# Comparing minibinder variants against an Arabidopsis FAS1 domain

The starting design is an 81-residue minibinder that rests a strand and two helices against its target, the FAS1 domain of fasciclin-like arabinogalactan protein 16 from Arabidopsis thaliana. All structures and binding effects here are computed, not measured.

Target sequence: NSNSVLVALLDSHYTELAELVEKALLLQTLEEAVGKHNITIFAPRNDALERNLDPLFKSFLLEPRNLKSLQSLLMFHILPKRITSPQWPSLSHHHRTLSNDHLHLTVDVNTLKVDSAEIIRPDDVIRPDGIIHGIERLL

Starting design: MKRRIRRDIVPFFFFTEDGGTYVLHVTVIRDSETGTTTYEFELESFDGGSPEEVRREYRFYVALFNRHLRQFARRLRVLTQ

Backbone model:
Amino acid sequence: NSNSVLVALLDSHYTELAELVEKALLLQTLEEAVGKHNITIFAPRNDALERNLDPLFKSFLLEPRNLKSLQSLLMFHILPKRITSPQWPSLSHHHRTLSNDHLHLTVDVNTLKVDSAEIIRPDDVIRPDGIIHGIERLL
Amino acid sequence: MKRRIRRDIVPFFFFTEDGGTYVLHVTVIRDSETGTTTYEFELESFDGGSPEEVRREYRFYVALFNRHLRQFARRLRVLTQ
């Protein structure tokens, strides 16, 4: 589906995240997820990924025998629902991710946050099946 | 509550470029009364290094765990639920 948020991610400026999603073999899983429900992706900007994944940790995650750890880390960035920035103040704080752990969506002063990460590009990509928000650090 | 302290042990596998294997065994210790979680570590080496080498690698992998504590702790919550 060329109008999918997943195609938009792969064509986006979030190139480091997109590469990890491909290496995690998650595209089919995410295609199935958007077929059942919409998604929200919290995408760290490329330089945040560079800072937050030192070479040894990245090597650990990219080792094929540790694939589940890479998948779990990436799926923690994805909610099985479509959330736009205007909705943030009216939402409950706790949201289950595709990794089954929970994220905390808050507003601090004038800043939208997911856990401790600032949303630096709210509503950066909007598609019928999902949305991408740019964040300042890895979750 | 019948048990105040819960202990779960989870291995993390690290494969070196020269083909060696280290396993960091992380014991997750949860105190239900205080709500605290702490971690204990044991490094297993499959390469047969000297005791001094193993102690150096222990410090190295524990430091790596601590630098990425958010990611490891989250993974541990999933694995021990």

On the binder's first strand, Phe12 and Phe14 lie against target Phe60, and Phe13 makes a backbone hydrogen bond to target Asn66. The first helix covers target Leu56 and Phe57, while its Arg67 forms a salt bridge with target Asp54. The second helix sets Phe72 against target Phe57 and Phe60 and pairs Arg77 with target Asp101.

Each variant is made from, and compared with, the best design so far, called the reference. Residues belong to the binder unless marked as the target's.

## 1. What does F13I/F15V do to the starting design?

Prediction: The variant is predicted to bind far more weakly. In the reference, Phe13 bonds through its backbone to target Asn66, and Phe15 touches target Glu63 and Arg65. With smaller, branched side chains here, the binder cannot be placed reliably, so contacts do not explain the loss.

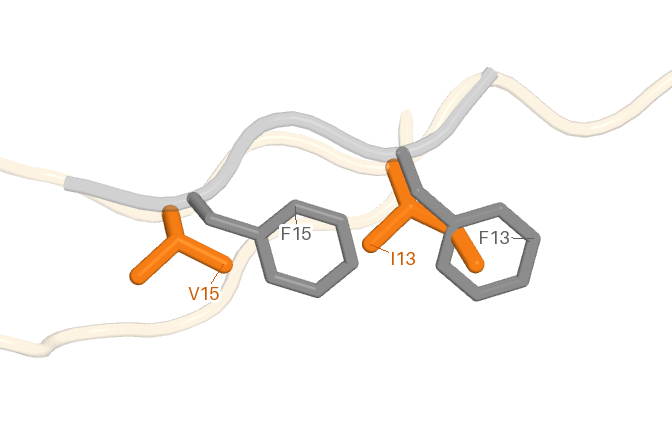
F13I/F15V, with the old binder overlaid on the new pose, old side chains gray and new ones orange; target residues, blue in close-ups, are too distant to draw. Here and below, any dashes link polar atoms that lie close in one sampled model; the text goes by what most predictions agree on, which may be fewer bonds.

## 2. How does F13S/F15Y fare at the same positions?

Prediction: It scores far below the reference. Serine removes a ring beside target Asn66, while tyrosine adds a hydroxyl to the ring that met target Glu63 and Arg65. No dependable model of the complex emerges, and neither mutation can be singled out.

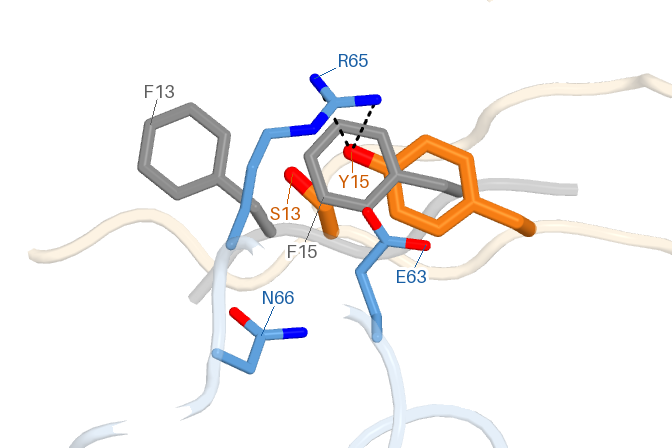
F13S/F15Y with target Glu63, Arg65 and Asn66.

## 3. What follows from adding acidic residues with T21D/F60E?

Prediction: The modelled interaction gets much stronger, and this variant becomes the reference. On the second strand, Thr21 had no steady partner, but Asp21 forms a salt bridge with target Arg65. Glu60 retains the old phenylalanine's contact with target Leu56, now joined by Tyr61. Phe13 settles against target Arg65 and Asn66 as Phe15 loses its contacts. The new charge pair plausibly helps, though its effect is not isolated.

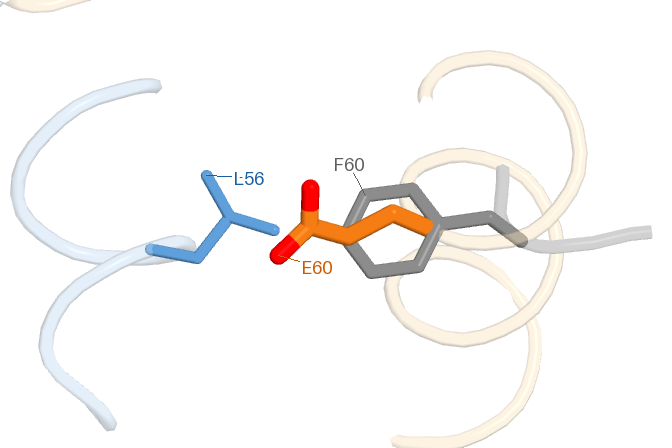
F60E with target Leu56.

## 4. What is the effect of Y61A/H68T?

Prediction: The pair is expected to reduce affinity sharply. Alanine removes the ring that leaned on target Leu56. Threonine replaces a loop histidine that touched target Phe57 and hydrogen-bonded to the backbone of target Asn52. The shorter side chains may fail to reach, but the resulting pose is too uncertain to tell.

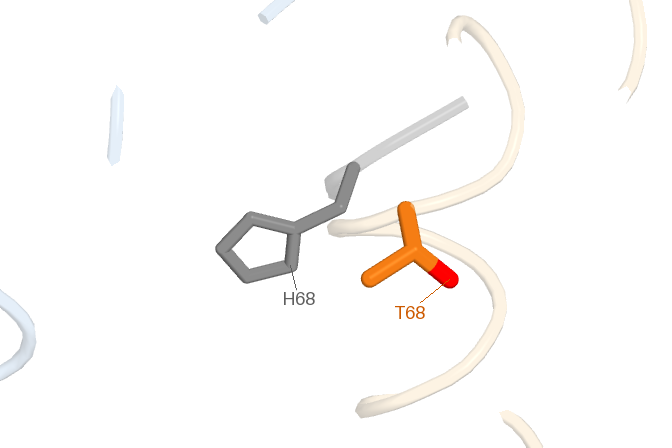
H68T, with the old binder overlaid on the new pose and no target residue drawn.

## 5. How does F14Q/R75Y compare?

Prediction: It is predicted to be severely damaging. Polar glutamine replaces a ring lying against target Phe60. Tyrosine replaces a flexible arginine that ran along target Lys68, Ser69 and Ser72, hydrogen-bonding to target Ser69. Without a trustworthy pose, the cause remains open.

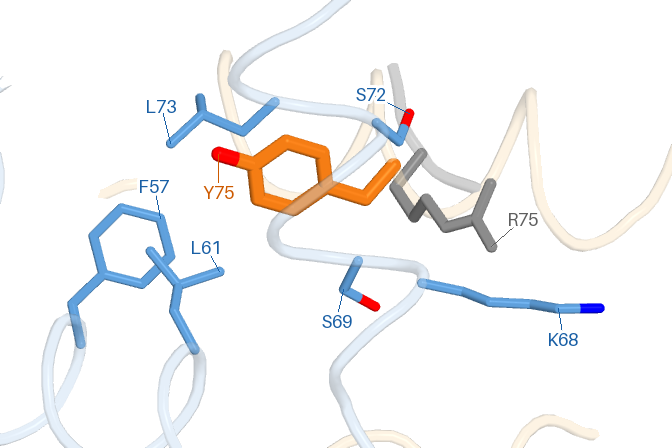
R75Y among target Phe57, Leu61, Lys68, Ser69, Ser72 and Leu73.

## 6. What happens with H68F/F72D?

Prediction: The modelled interaction gets far weaker. Phenylalanine lacks histidine's hydrogen-bonding atoms, and aspartate puts a charge where Phe72 met target Phe57 and Phe60. Burying a carboxylate against these rings is probably costly, although no reliable arrangement is available to confirm this.

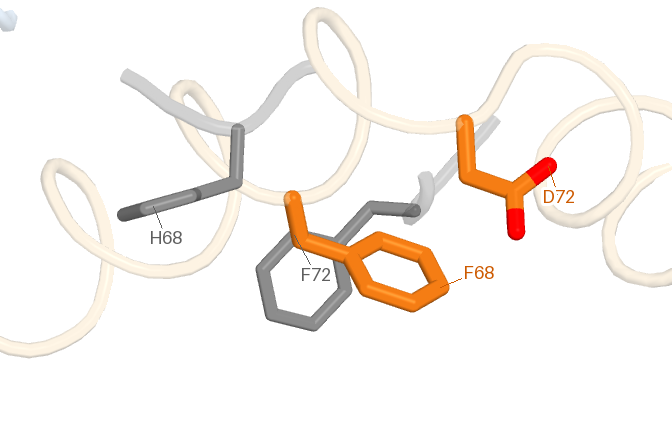
H68F/F72D, with the old binder superimposed on the new pose and no target residue drawn.

## 7. Where does L64V/R74E rank?

Prediction: This variant scores far below the reference. Valine shortens the side chain covering target Leu56 and Phe57. Glutamate reverses the charge of Arg74, which lay against target Phe76 and Asp101 and bonded to the backbone of target Leu139. Poorer packing or charge repulsion could contribute, but the binder's placement is unresolved.

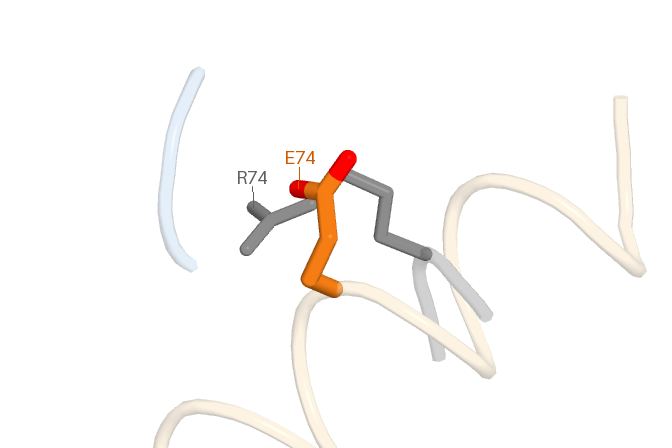
R74E, with the old binder laid over the new pose and no target residue drawn.

## 8. What do the isoleucines of F13I/R75I do?

Prediction: Together they are expected to enhance affinity, and both join T21D/F60E in the reference. Ile13 keeps the phenylalanine's contacts, including the backbone hydrogen bond, and adds target Glu63. Ile75 gives up the hydrogen bond to target Ser69 but still touches that residue and reaches target Leu73. Val78 now meets target Ser72, and Leu79 meets target Lys68. A snugger nonpolar fit along the second helix may explain the gain.

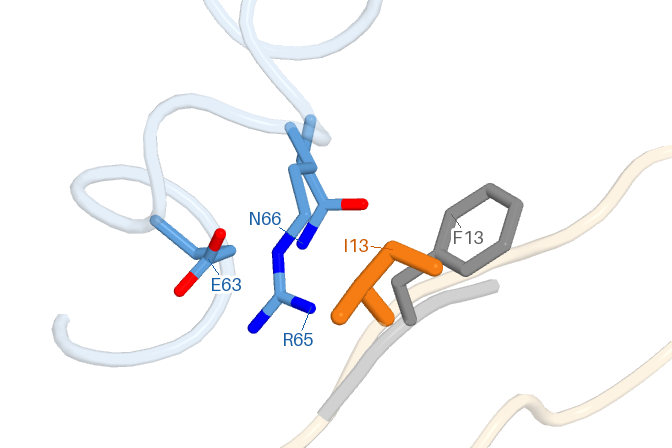
F13I with target Glu63, Arg65 and Asn66.

## 9. How do the aromatic rings of I13Y/L64F fare?

Prediction: They are predicted to be tolerated, leaving the reference in place. Tyr13 preserves the backbone bond to target Asn66 but loses target Glu63. Phe64 still covers target Leu56 and Phe57 and extends to target Phe60, while Glu60 parts from target Leu56. These gains and losses may cancel.

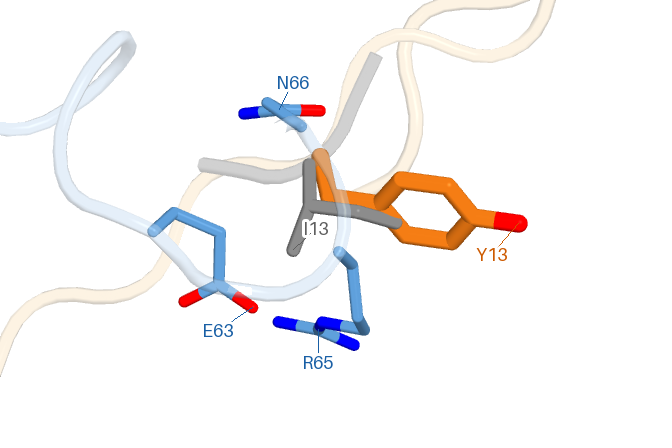
I13Y beside target Glu63, Arg65 and Asn66.

## 10. What does R74V/I75F do on the second helix?

Prediction: The variant scores about level with the reference and is not kept. Val74 stays against target Phe76 and adds target Ser72, but forfeits the salt bridge that Arg74 now makes with target Asp115. Phe75 reaches beyond isoleucine's partners to target Phe57 and Phe60. Added aromatic contact may offset the missing charge pair.

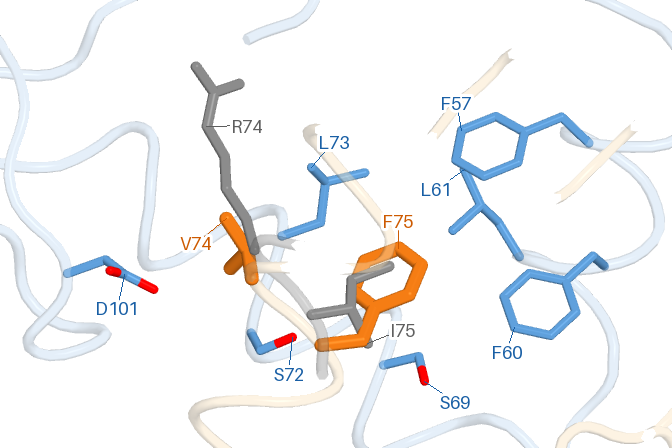
R74V/I75F with target Phe57, Phe60, Ser69, Ser72, Leu73 and Asp101.

## 11. How does the design respond to I13S/F14I?

Prediction: Computed affinity hardly changes, and the reference stays. Ser13 keeps its contact with target Arg65 and the backbone bond to target Asn66, which needs no particular side chain. Ile14 leaves target Phe60 and only grazes target Arg65, suggesting that the ring at position 14 is dispensable in this setting.

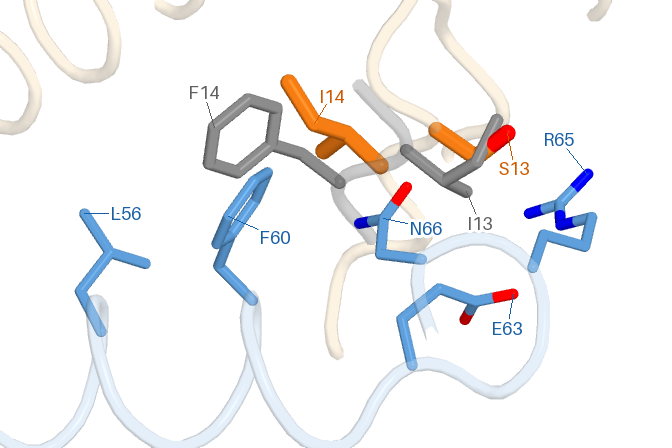
I13S/F14I with target Leu56, Phe60, Glu63, Arg65 and Asn66.

## 12. What comes of F72L/L79Q?

Prediction: The design is predicted to bind much more weakly. Phe72 spans target Phe57 and Phe60, whereas leucine reaches only the former. Gln79 trades contact with target Lys68 for a hydrogen bond to target Ser69, and Ile13 loses some packing. Incomplete coverage of the aromatic patch is a likely contributor.

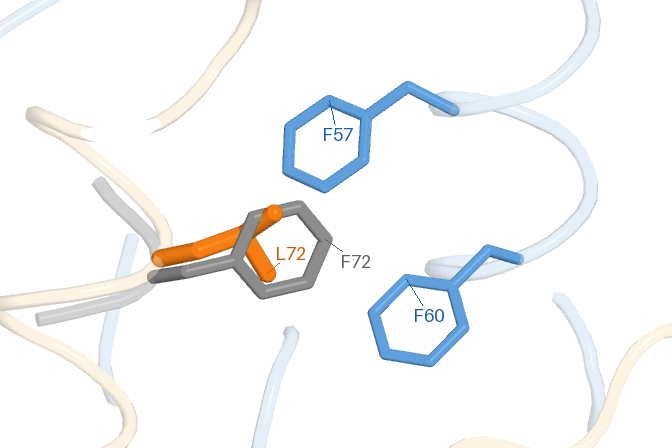
F72L with target Phe57 and Phe60.

## 13. What do the small polar residues of F12T/L79S bring?

Prediction: They are predicted to be highly damaging. Thr12 still touches target Phe60 and bonds to the backbone of target Ser59, while Ser79 loses target Lys68. The binder shifts, and Val10 takes over from Ile13 in the backbone bond to target Asn66. The larger nonpolar side chains may help hold the original alignment.

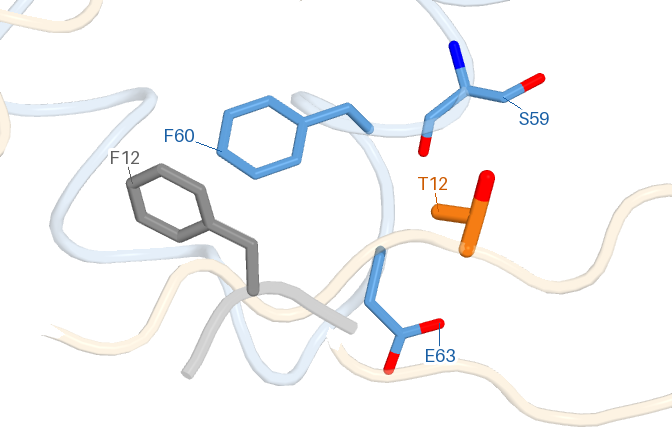
F12T with target Ser59, Phe60 and Glu63, the old binder overlaid on the new pose.

## 14. Where does F15V/L69R stand?

Prediction: It scores slightly above the reference and replaces it. Val15, like the phenylalanine before it, only skims the target, and position 69 has no steady partner either way. Gln71 gains contact with target Leu138, but the mutated residues' contacts offer no clear explanation. The reference now carries F13I/F15V, the pair predicted to be damaging in variant 1, so their effect appears to depend on the surrounding sequence.

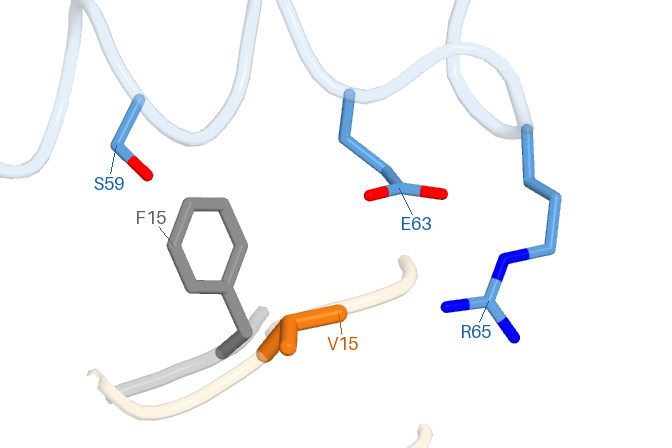
F15V with target Ser59, Glu63 and Arg65.

## 15. What if Y61L/F72I swaps rings for aliphatic chains?

Prediction: The modelled interaction gets weaker. Leu61 only brushes target Leu56, where tyrosine sat firmly. Ile72 keeps target Phe57 but loses target Phe60, as leucine did in variant 12. The repetition points to a preference for phenylalanine at 72, although neither variant changes that position alone.

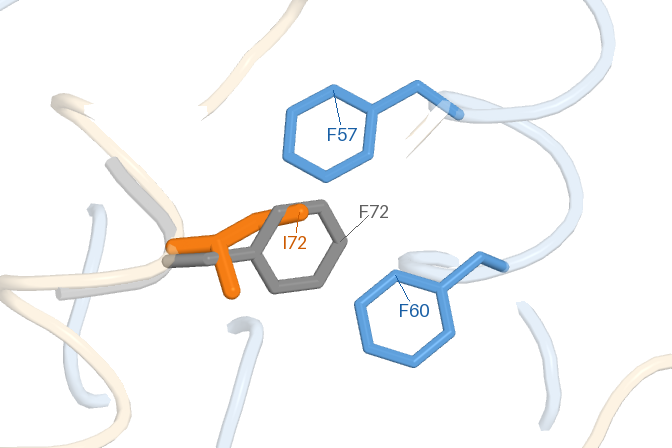
F72I beside target Phe57 and Phe60.

## 16. How does Q71I/I75F perform?

Prediction: The pair is predicted to be tolerated, without displacing the reference. Ile71 retains target Phe57 and Leu73 but loses target Leu138 and Leu139, including a hydrogen bond to the latter's backbone. The salt bridge from Arg74 also disappears. Phe75 spreads onto target Phe57, Phe60 and Leu61, perhaps compensating.

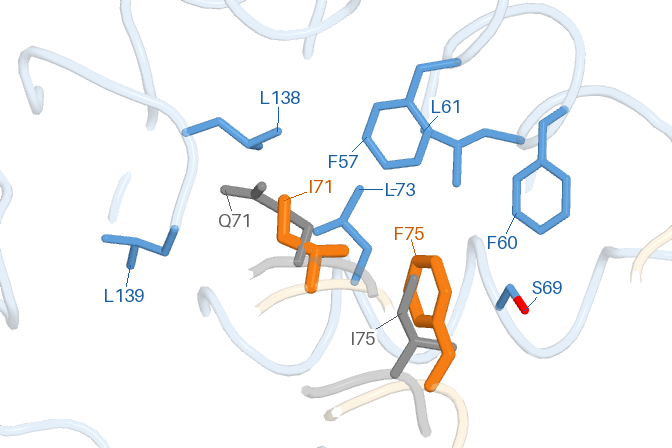
Q71I/I75F among target Phe57, Phe60, Leu61, Leu73, Leu138 and Leu139.

## 17. What do the tryptophans of V15W/L64W do?

Prediction: They are expected to reduce affinity. Trp15 remains at the fringe of the interface. Trp64 keeps leucine's partners, adds target Phe60 and hydrogen-bonds to target Asp54, yet Ile13 loses packing and Glu60 leaves target Leu56. The added bulk may unsettle the fit elsewhere.

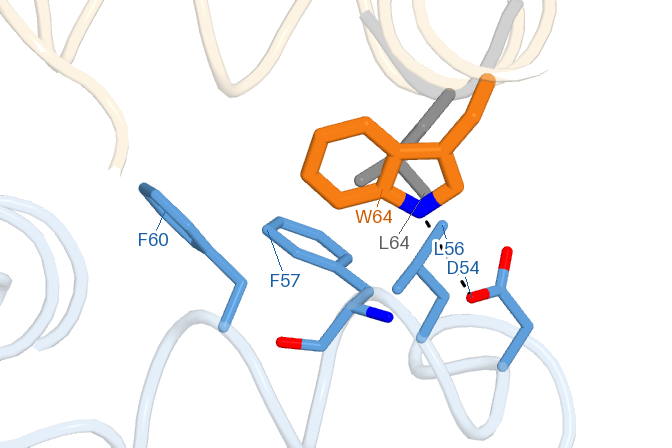
L64W with target Asp54, Leu56, Phe57 and Phe60.

## 18. What results from the negative charges of Q71E/V78D?

Prediction: The modelled interaction is about as strong as before, and the reference stands. Glu71 remains against target Phe57 and Leu73 but loses the bond to the backbone of target Leu139. Asp78 keeps valine's contacts with target Ser72 and Ser99 and hydrogen-bonds to the former. These polar neighbours probably help accommodate its charge.

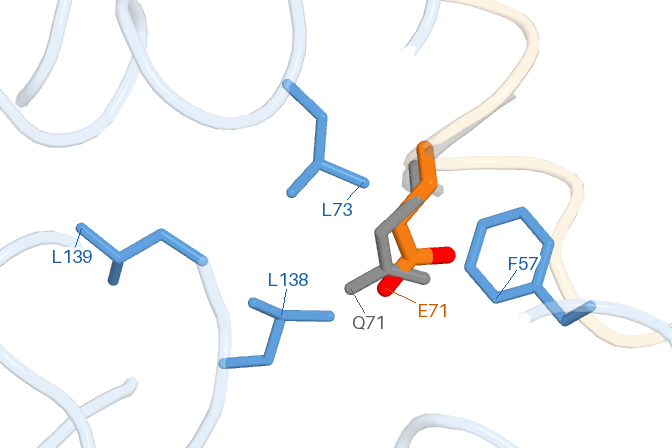
Q71E with target Phe57, Leu73, Leu138 and Leu139.

## The overall ranking and what this target favors

Variant 14 ranks highest, carrying F13I/F15V/T21D/F60E/L69R/R75I. Its interface is modelled with confidence, and it is predicted to bind far more tightly than the starting design.

Final design: MKRRIRRDIVPFIFVTEDGGDYVLHVTVIRDSETGTTTYEFELESFDGGSPEEVRREYREYVALFNRHRRQFARILRVLTQ

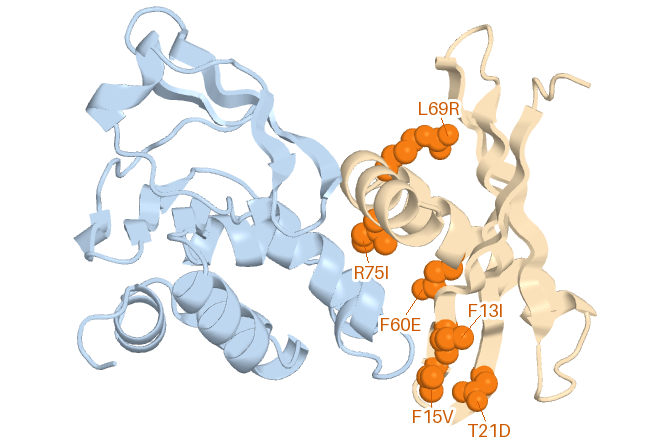
The final complex, with the target pale blue, the binder pale orange and side chains that differ from the start as orange spheres.

The predictions favor a binder that covers the hydrophobic patch of target Leu56, Phe57 and Phe60. Phe72 appears central, supported by rings at 12 and 61 and by leucine or phenylalanine at 64. Isoleucine or phenylalanine at 75 extends the cover to target Leu73, with Leu79 alongside target Lys68. Because mutations come in pairs, these individual roles are inferences.

Around the patch, the favored designs match charges, setting Asp21 against target Arg65, Arg67 against target Asp54 and Arg77 against target Asp101. They also keep His68 beside target Phe57 and the backbone bond from position 13 to target Asn66. Side chains at 13, 71, 74 and 78 allow some variety, depending on context.

The predictions disfavor variants that remove the ring at 12, 61 or 72, replace His68, make position 79 polar, put an acid at 74, or place valine or tryptophan at 64. Overall, they favor well-fitted hydrophobic cover bordered by complementary polar groups.